A binder for this site on the DUF192 domain-containing protein from Alphaproteobacteria had to fit a surface made largely of loops, where methionines, prolines and aromatic rings lay among charged side chains and exposed backbone. The problem was to cover the nonpolar groups without leaving the polar ones unpaired.

Target sequence: MKPAIKHLGFAALALIAGCSPGAADAGTKTAAEAAAPAVHPVSGLQIVPVTVTGTSGRHVFRSELARTSAEQAKGLMFRTELGDEEGMIFLRNPPDMATFWMRNTVIPLDIIFVGLDRRVMNIAANAVPYDETPLPAAGPTLAVLEINGGLAARLGIKPGDKVEW

Starting minibinder, 80 residues: NEMDTSGLTAQEYFNLFLKGLDVIAANMAADGMNDEIEDTLEASLEELIEDALEKGRFDDEDEARFRAQFEVAKARILAQ

The predicted pose of the binder on its target:
């Protein structure tokens, strides 16, 4: 059994409200945030957790973060694999009437439009690979979350659910 | 992934919106939300018009024309 002497570095980060010595486990969230800003190996985009919470429960997606126009236009084009705990979040700043499509997209997706209240507004469910039919938001959009097609229905994600990132 | 609309005429942009209304309504019907379809379509139009006027995508003649086109599309969608 190895002696676990290695807590000194994390004690310096006990700045959390309450800053008590017991914050070592509260520091796990802080340490995780500091230790590994993950970058996706295919896109080079930062990966962030996106949490959807509703009557069906709480669902977390490790999501590539698309910010620039070029990143959002590329999206998941040509991606052949996406895990059921993975996604892509498209941040709209300023918010706008987002229009999405499946051009050059080889896997089916659920396209989840998040309104100004940070809740699911509408879902383009099971969007068909390569289909260039426009898929619009139902109103001003703060973010769009793309996940595997059919997954929203399987998990019970629906309009009104809260989305956090 | 995001669709680039920056090169579209006002009418082409509105035609995309109308096509999207069919998708929105179909998805809402599949989810059993038929009672909310009309209000959702109307709210979507008002947000589109406001945004497009602010960004100079539409002028006042465009707004009047597209509101009339919306009423035709809405009636068709609600009849299905």
């Amino acid at each position: 059994m190895k002696p676990a002497i290695k807590h000194l570095g994390f004690a310096a980060l006990a700045l959390i409200a309450g800053c008590s010595p017991g914050a070592a486990d509260a520091g796990t969230k802080t340490a995780a945030e500091a230790a590994a800003p993950a970058v996706h190996p295919v896109s080079g985009l930062q990966i962030v957790p996106v949490t959807v919470t509703g009557t069906s429960g709480r669902h977390v997606f490790r999501s590539e973060l698309a910010r620039t126009s070029a990143e959002q236009a590329k999206g998941l084009m040509f991606r052949t694999e996406l895990g059921d705990e993975e996604g892509m979040i498209f941040l709209r700043n300023p918010p706008d009437m987002a229009t999405f499509w499946m051009r050059n997209t080889v896997i089916p997706l659920d396209i989840i439009f998040v309104g100004l209240d940070r809740r699911v507004m509408n879902i383009a469910a099971n969007a068909v690979p390569y289909d260039e039919t426009p898929l619009p938001a139902a109103g001003p959009t703060l973010a769009v979350l793309e996940i595997n097609g059919g997954l929203a229905a399987r998990l019970g994600i629906k309009p009104g659910d809260k989305v956090e990132w | 992934n995001e669709m680039d609309t920056s090169g579209l005429t006002a009418q082409e942009y509105f035609n995309l919106f109308l096509k999207g209304l069919d998708v929105i309504a179909a998805n809402m019907a599949a989810d059993g939300m038929n009672d909310e379809i009309e209000d959702t379509l109307e709210a979507s139009l008002e947000e589109l018009i406001e945004d497009a006027l602010e960004k100079g995508r539409f002028d006042d003649e465009d707004e009047a024309r597209f509101r009339a086109q919306f009423e035709v599309a809405k009636a068709r969608i609600l009849a299905q």

All structures and outcomes here were computed by a structure prediction model, and real binding may differ. Each variant was made from, and compared with, the best design up to that point, called the reference.

## Variant 1: Asn27→His

Asn27→His, in the binder's first helix, gave a far better predicted binder and became the reference. Asparagine had hydrogen-bonded to the backbone of target Ile123, whereas histidine lay against target Lys158 and Pro159. Binder Leu16 also reached target Pro136. The flat ring probably suited the proline and the lysine's hydrocarbon stem better than a small amide did.

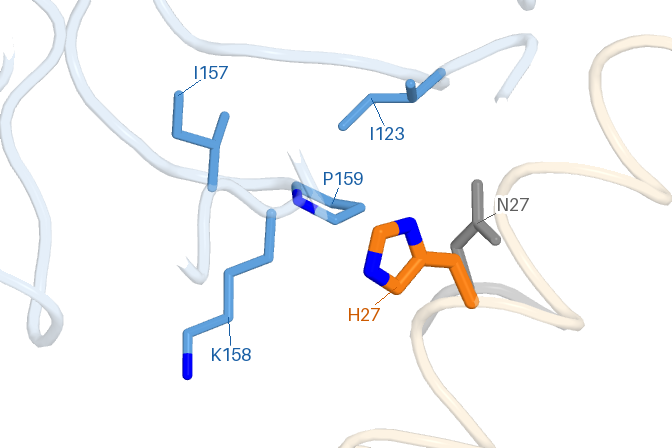
Asn27→His with the old binder laid onto the new pose, showing the old side chain in gray, the new in orange, and target Ile123, Ile157, Lys158 and Pro159 in blue. These views use one predicted model apiece and draw its polar contacts as dashes; the description keeps to bonds found in a majority of the models.

## Variant 2: Asn1→Met

Asn1→Met, at the tip of the binder's N-terminal loop, made a far poorer predicted binder and was dropped. Asn1 had formed hydrogen bonds with target Trp101, Arg103, Thr105 and Glu146. The variant could not be placed reliably on the target, so its contacts offered no explanation.

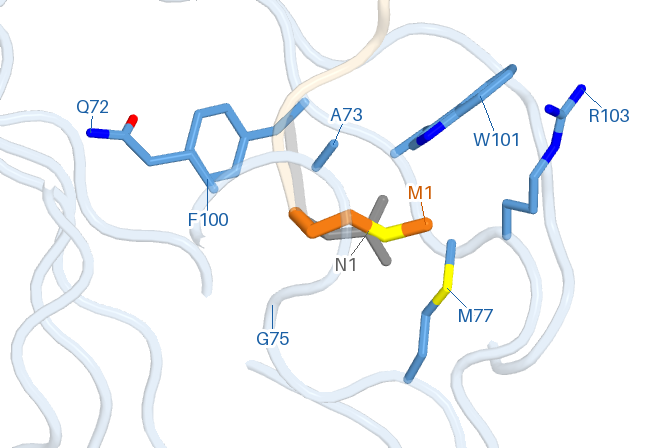
Asn1→Met among target Ala73, Met77, Trp101 and Arg103.

## Variant 3: Glu47→Arg

With Glu47→Arg in the second helix, the design was a far poorer predicted binder, and the reference stood. Both side chains touched target Pro140. Elsewhere, binder Phe17 lost target Gly139, and binder Asn1 traded its Ala73 contact and a Trp101 hydrogen bond for target Gly75 and Leu76. The charge reversal may have shifted the pose, though the local contact did not show why.

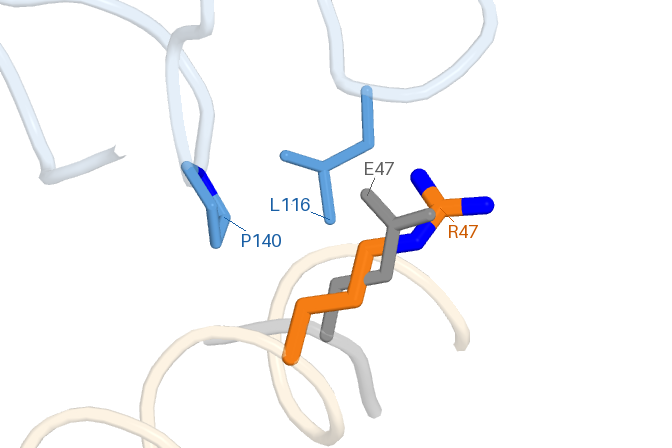
Glu47→Arg beside target Leu116 and Pro140.

## Variant 4: Ile24→Met

Ile24→Met, in the first helix, produced a better predicted binder and joined His27 in the reference. Both residues rested on target Met121 and Asn122, but methionine reached Ala138 in place of Pro159. Binder Leu21 also met Ala138. A flexible, unbranched chain plausibly fitted this patch better than branched isoleucine.

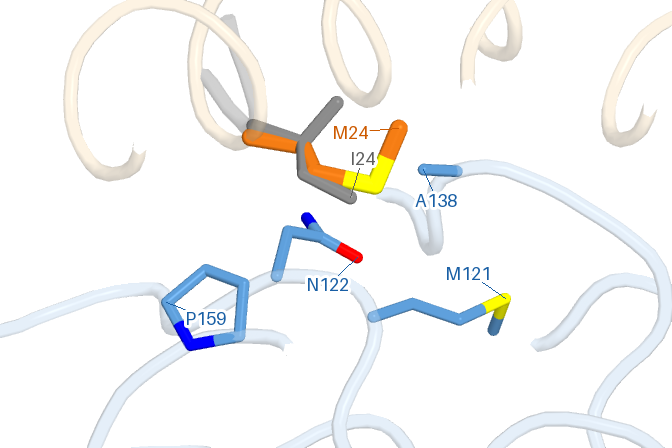
Ile24→Met with target Met121, Asn122, Ala138 and Pro159.

## Variant 5: Tyr13→Phe

Tyr13→Phe, early in the first helix, left predicted binding about the same and was not kept. Either ring leaned on target Met97, suggesting that the hydroxyl added little.

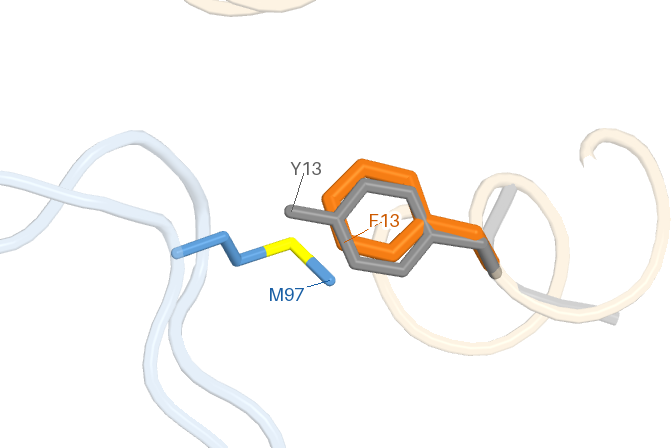
Tyr13→Phe next to target Met97.

## Variant 6: Met24→His

The first-helix change Met24→His yielded a poorer predicted binder, so methionine stayed. Histidine retained target Met121, Asn122 and Ala138, adding Pro159 and a hydrogen bond to the Met121 backbone. Meanwhile, binder His27 exchanged target Lys158 for Ile123. That rearrangement, or the cost of taking a polar ring out of water, may have outweighed the added contacts.

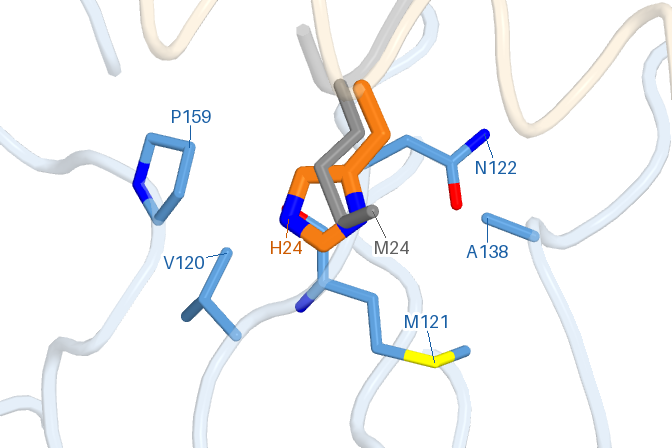
Met24→His among target Met121, Asn122, Ala138 and Pro159.

## Variant 7: Asp51→Lys

Asp51→Lys, in the second helix, gave a comparable predicted binder and was set aside. Lysine touched target Pro140 as aspartate had. Binder Lys55 gained a salt bridge to target Asp96, while binder Glu2 stopped packing against target Arg92, with no evident net benefit.

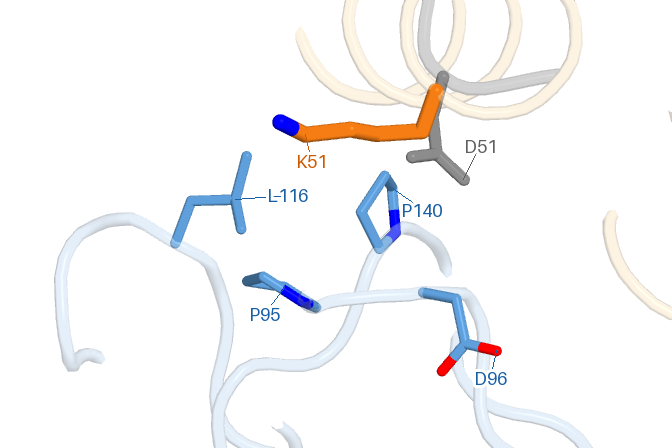
Asp51→Lys near target Pro95, Asp96, Leu116 and Pro140.

## Variant 8: Phe17→Leu

The variant carrying Phe17→Leu in the first helix was a far poorer predicted binder and was discarded. Phenylalanine had spanned target Met97, Ala138 and Gly139; leucine reached only Met97. Binder Met24 also lost target Met121, and the N-terminal contacts shifted. Alanine and glycine leave a loop's backbone accessible, and a broad ring probably covered it in a way leucine could not.

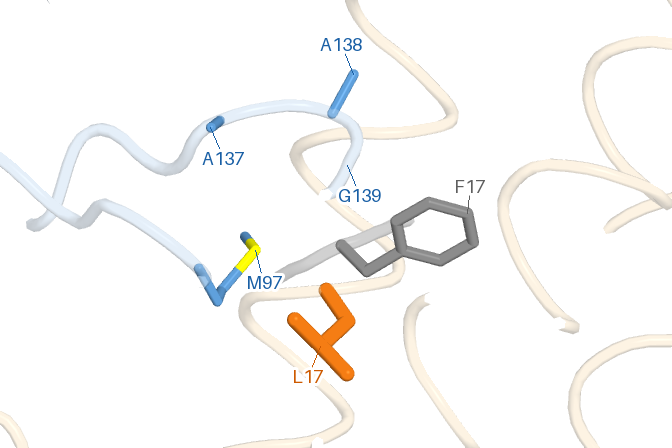
Phe17→Leu with target Met97, Ala137, Ala138 and Gly139.

## Variant 9: Glu2→Tyr

Glu2→Tyr, in the N-terminal loop, made neither a better nor a poorer predicted binder, and the reference held. Glutamate had formed a salt bridge with target Arg92 but sat near the like charge of Asp96. Tyrosine hydrogen-bonded to both, touched target Ala98 and kept the backbone bond to Gln72. These gains may have balanced the lost salt bridge.

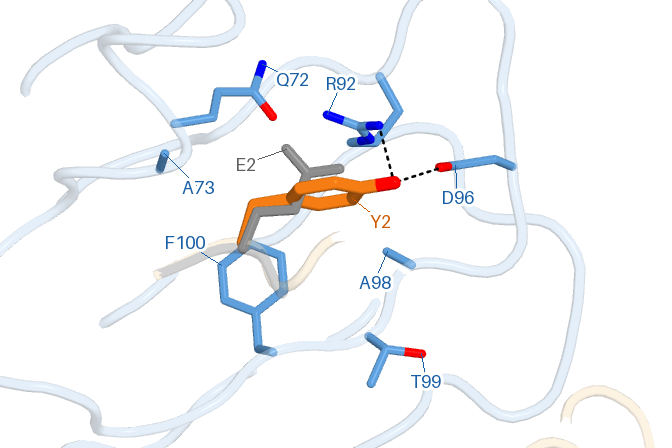
Glu2→Tyr among target Gln72, Arg92, Asp96, Ala98 and Phe100.

## Variant 10: Asp31→Asn

After Asp31→Asn, late in the first helix, predicted binding was essentially unchanged, and aspartate was retained. Both residues lay against target Lys158 without a salt bridge, so the negative charge seemed dispensable.

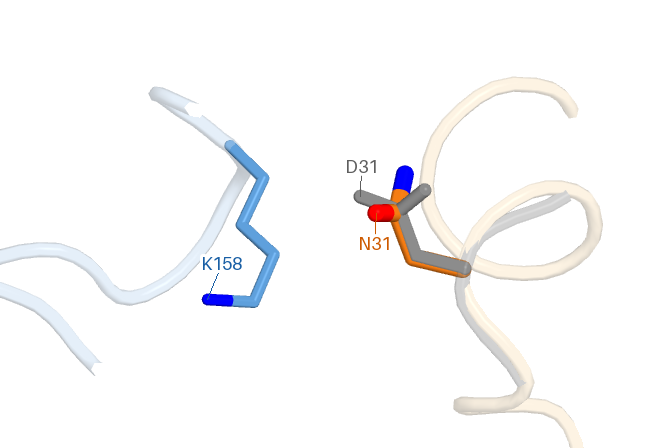
Asp31→Asn beside target Lys158.

## Variant 11: Asn1→Met

Asn1→Met, now made on the reference containing Met24, gave a similar predicted binder and was not adopted. Methionine preserved the backbone hydrogen bonds to target Trp101 and Glu146 and added packing against Trp101 and Arg103. Main-chain bonds can survive a side-chain swap, but the contrast with variant 2 suggested that this tolerance depended on the rest of the binder, or on uncertainty in the prediction.

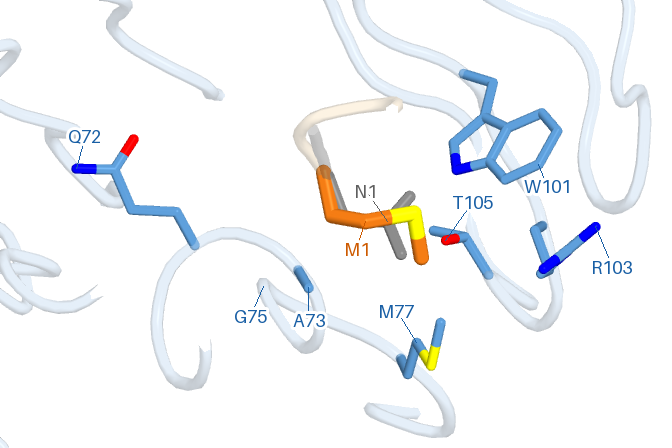
Asn1→Met with target Ala73, Met77, Trp101, Arg103 and Thr105.

## Variant 12: Lys19→Asn

Lys19→Asn, in the first helix, made little difference to predicted binding and was left out. Lysine had rested on target Pro136, which the shorter asparagine only grazed. This contact appeared to be peripheral.

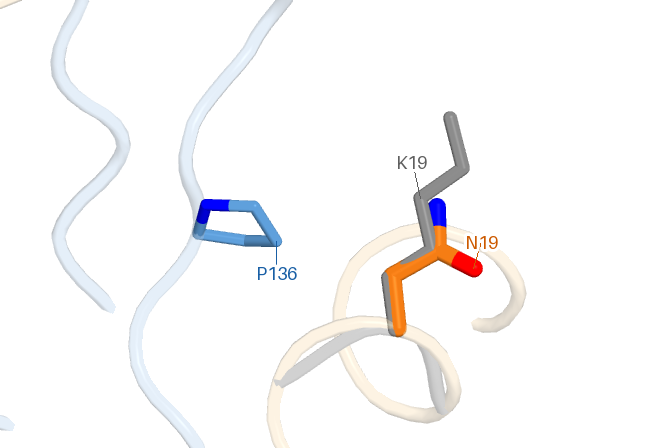
Lys19→Asn near target Pro136.

## Variant 13: Glu2→Leu

With Glu2→Leu in the N-terminal loop, the design was an equivalent predicted binder, leaving the reference in place. Leucine kept the backbone bond to target Gln72 and the packing against Gln72, Arg92 and Phe100. Attraction to Arg92 and repulsion from Asp96 disappeared together, perhaps cancelling out.

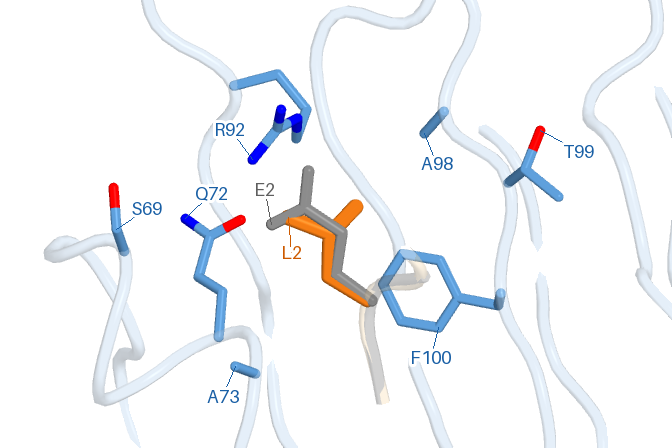
Glu2→Leu beside target Gln72, Arg92 and Phe100.

## Variant 14: Glu2→Asp

Glu2→Asp, at the same loop position, roughly matched the reference as a predicted binder and was not carried forward. Aspartate kept the salt bridge to target Arg92 and avoided Asp96, but no longer packed against the arginine. Every residue tried here kept the Gln72 backbone bond and the Phe100 contact, which probably mattered more than charge.

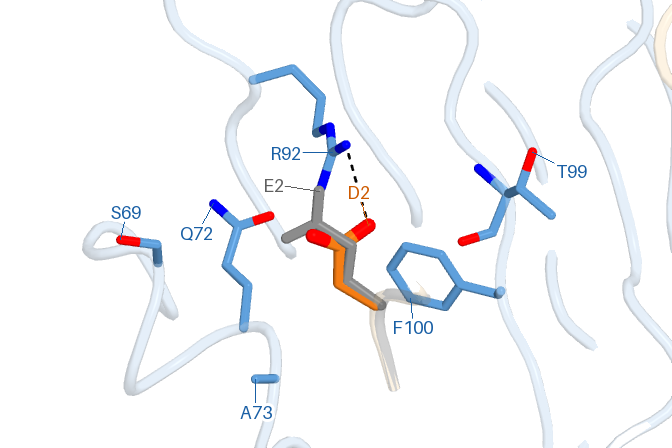
Glu2→Asp with target Gln72, Arg92 and Phe100.

## Variant 15: Asp31→Glu

Asp31→Glu, in the first helix, left predicted binding about level, and the reference remained. The longer acid touched target Lys158 just as aspartate had and found no new partner.

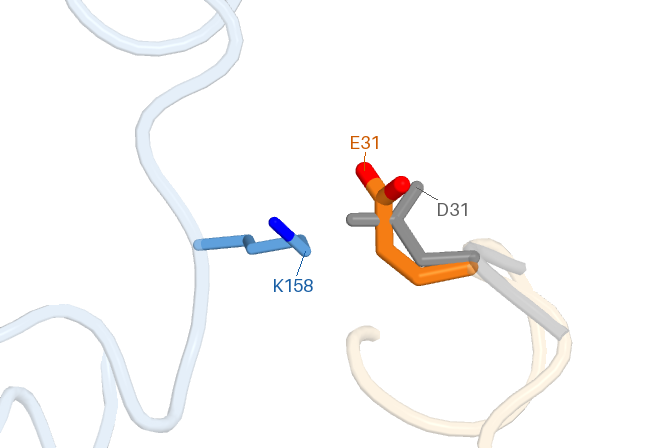
Asp31→Glu next to target Lys158.

## What the predictions favored

The best design was variant 4, which combined Asn27→His with Ile24→Met. It was a far better predicted binder than the start, with a confidently modelled interface.

Final sequence: NEMDTSGLTAQEYFNLFLKGLDVMAAHMAADGMNDEIEDTLEASLEELIEDALEKGRFDDEDEARFRAQFEVAKARILAQ

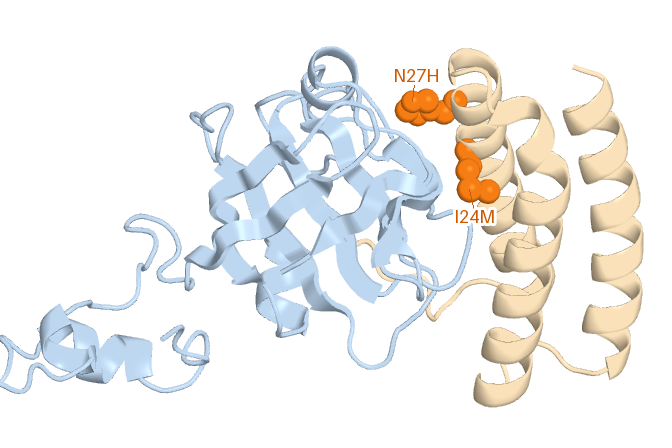
The final complex, with the target in pale blue, the binder in pale orange, and the changed side chains Met24 and His27 as orange spheres.

The predictions favored an N-terminal loop held by its backbone, with binder Asn1 bonded to target Trp101 and Glu146, Glu2 to Gln72, and Met3 to Thr99. Position 2 accepted acidic, aliphatic and aromatic side chains, while asparagine was the more dependable choice at position 1.

Along the first helix, they favored an aromatic ring at 17 across target Met97, Ala138 and Gly139, a flexible nonpolar chain at 24 against Met121, Asn122 and Ala138, and histidine at 27 against Lys158 and Pro159. Binder positions 13, 19, 31 and 51 tolerated the changes tried, without gain. The changes to avoid were a smaller aliphatic residue at 17, a polar ring at 24 even with its extra hydrogen bond, and arginine in place of Glu47 beside target Pro140.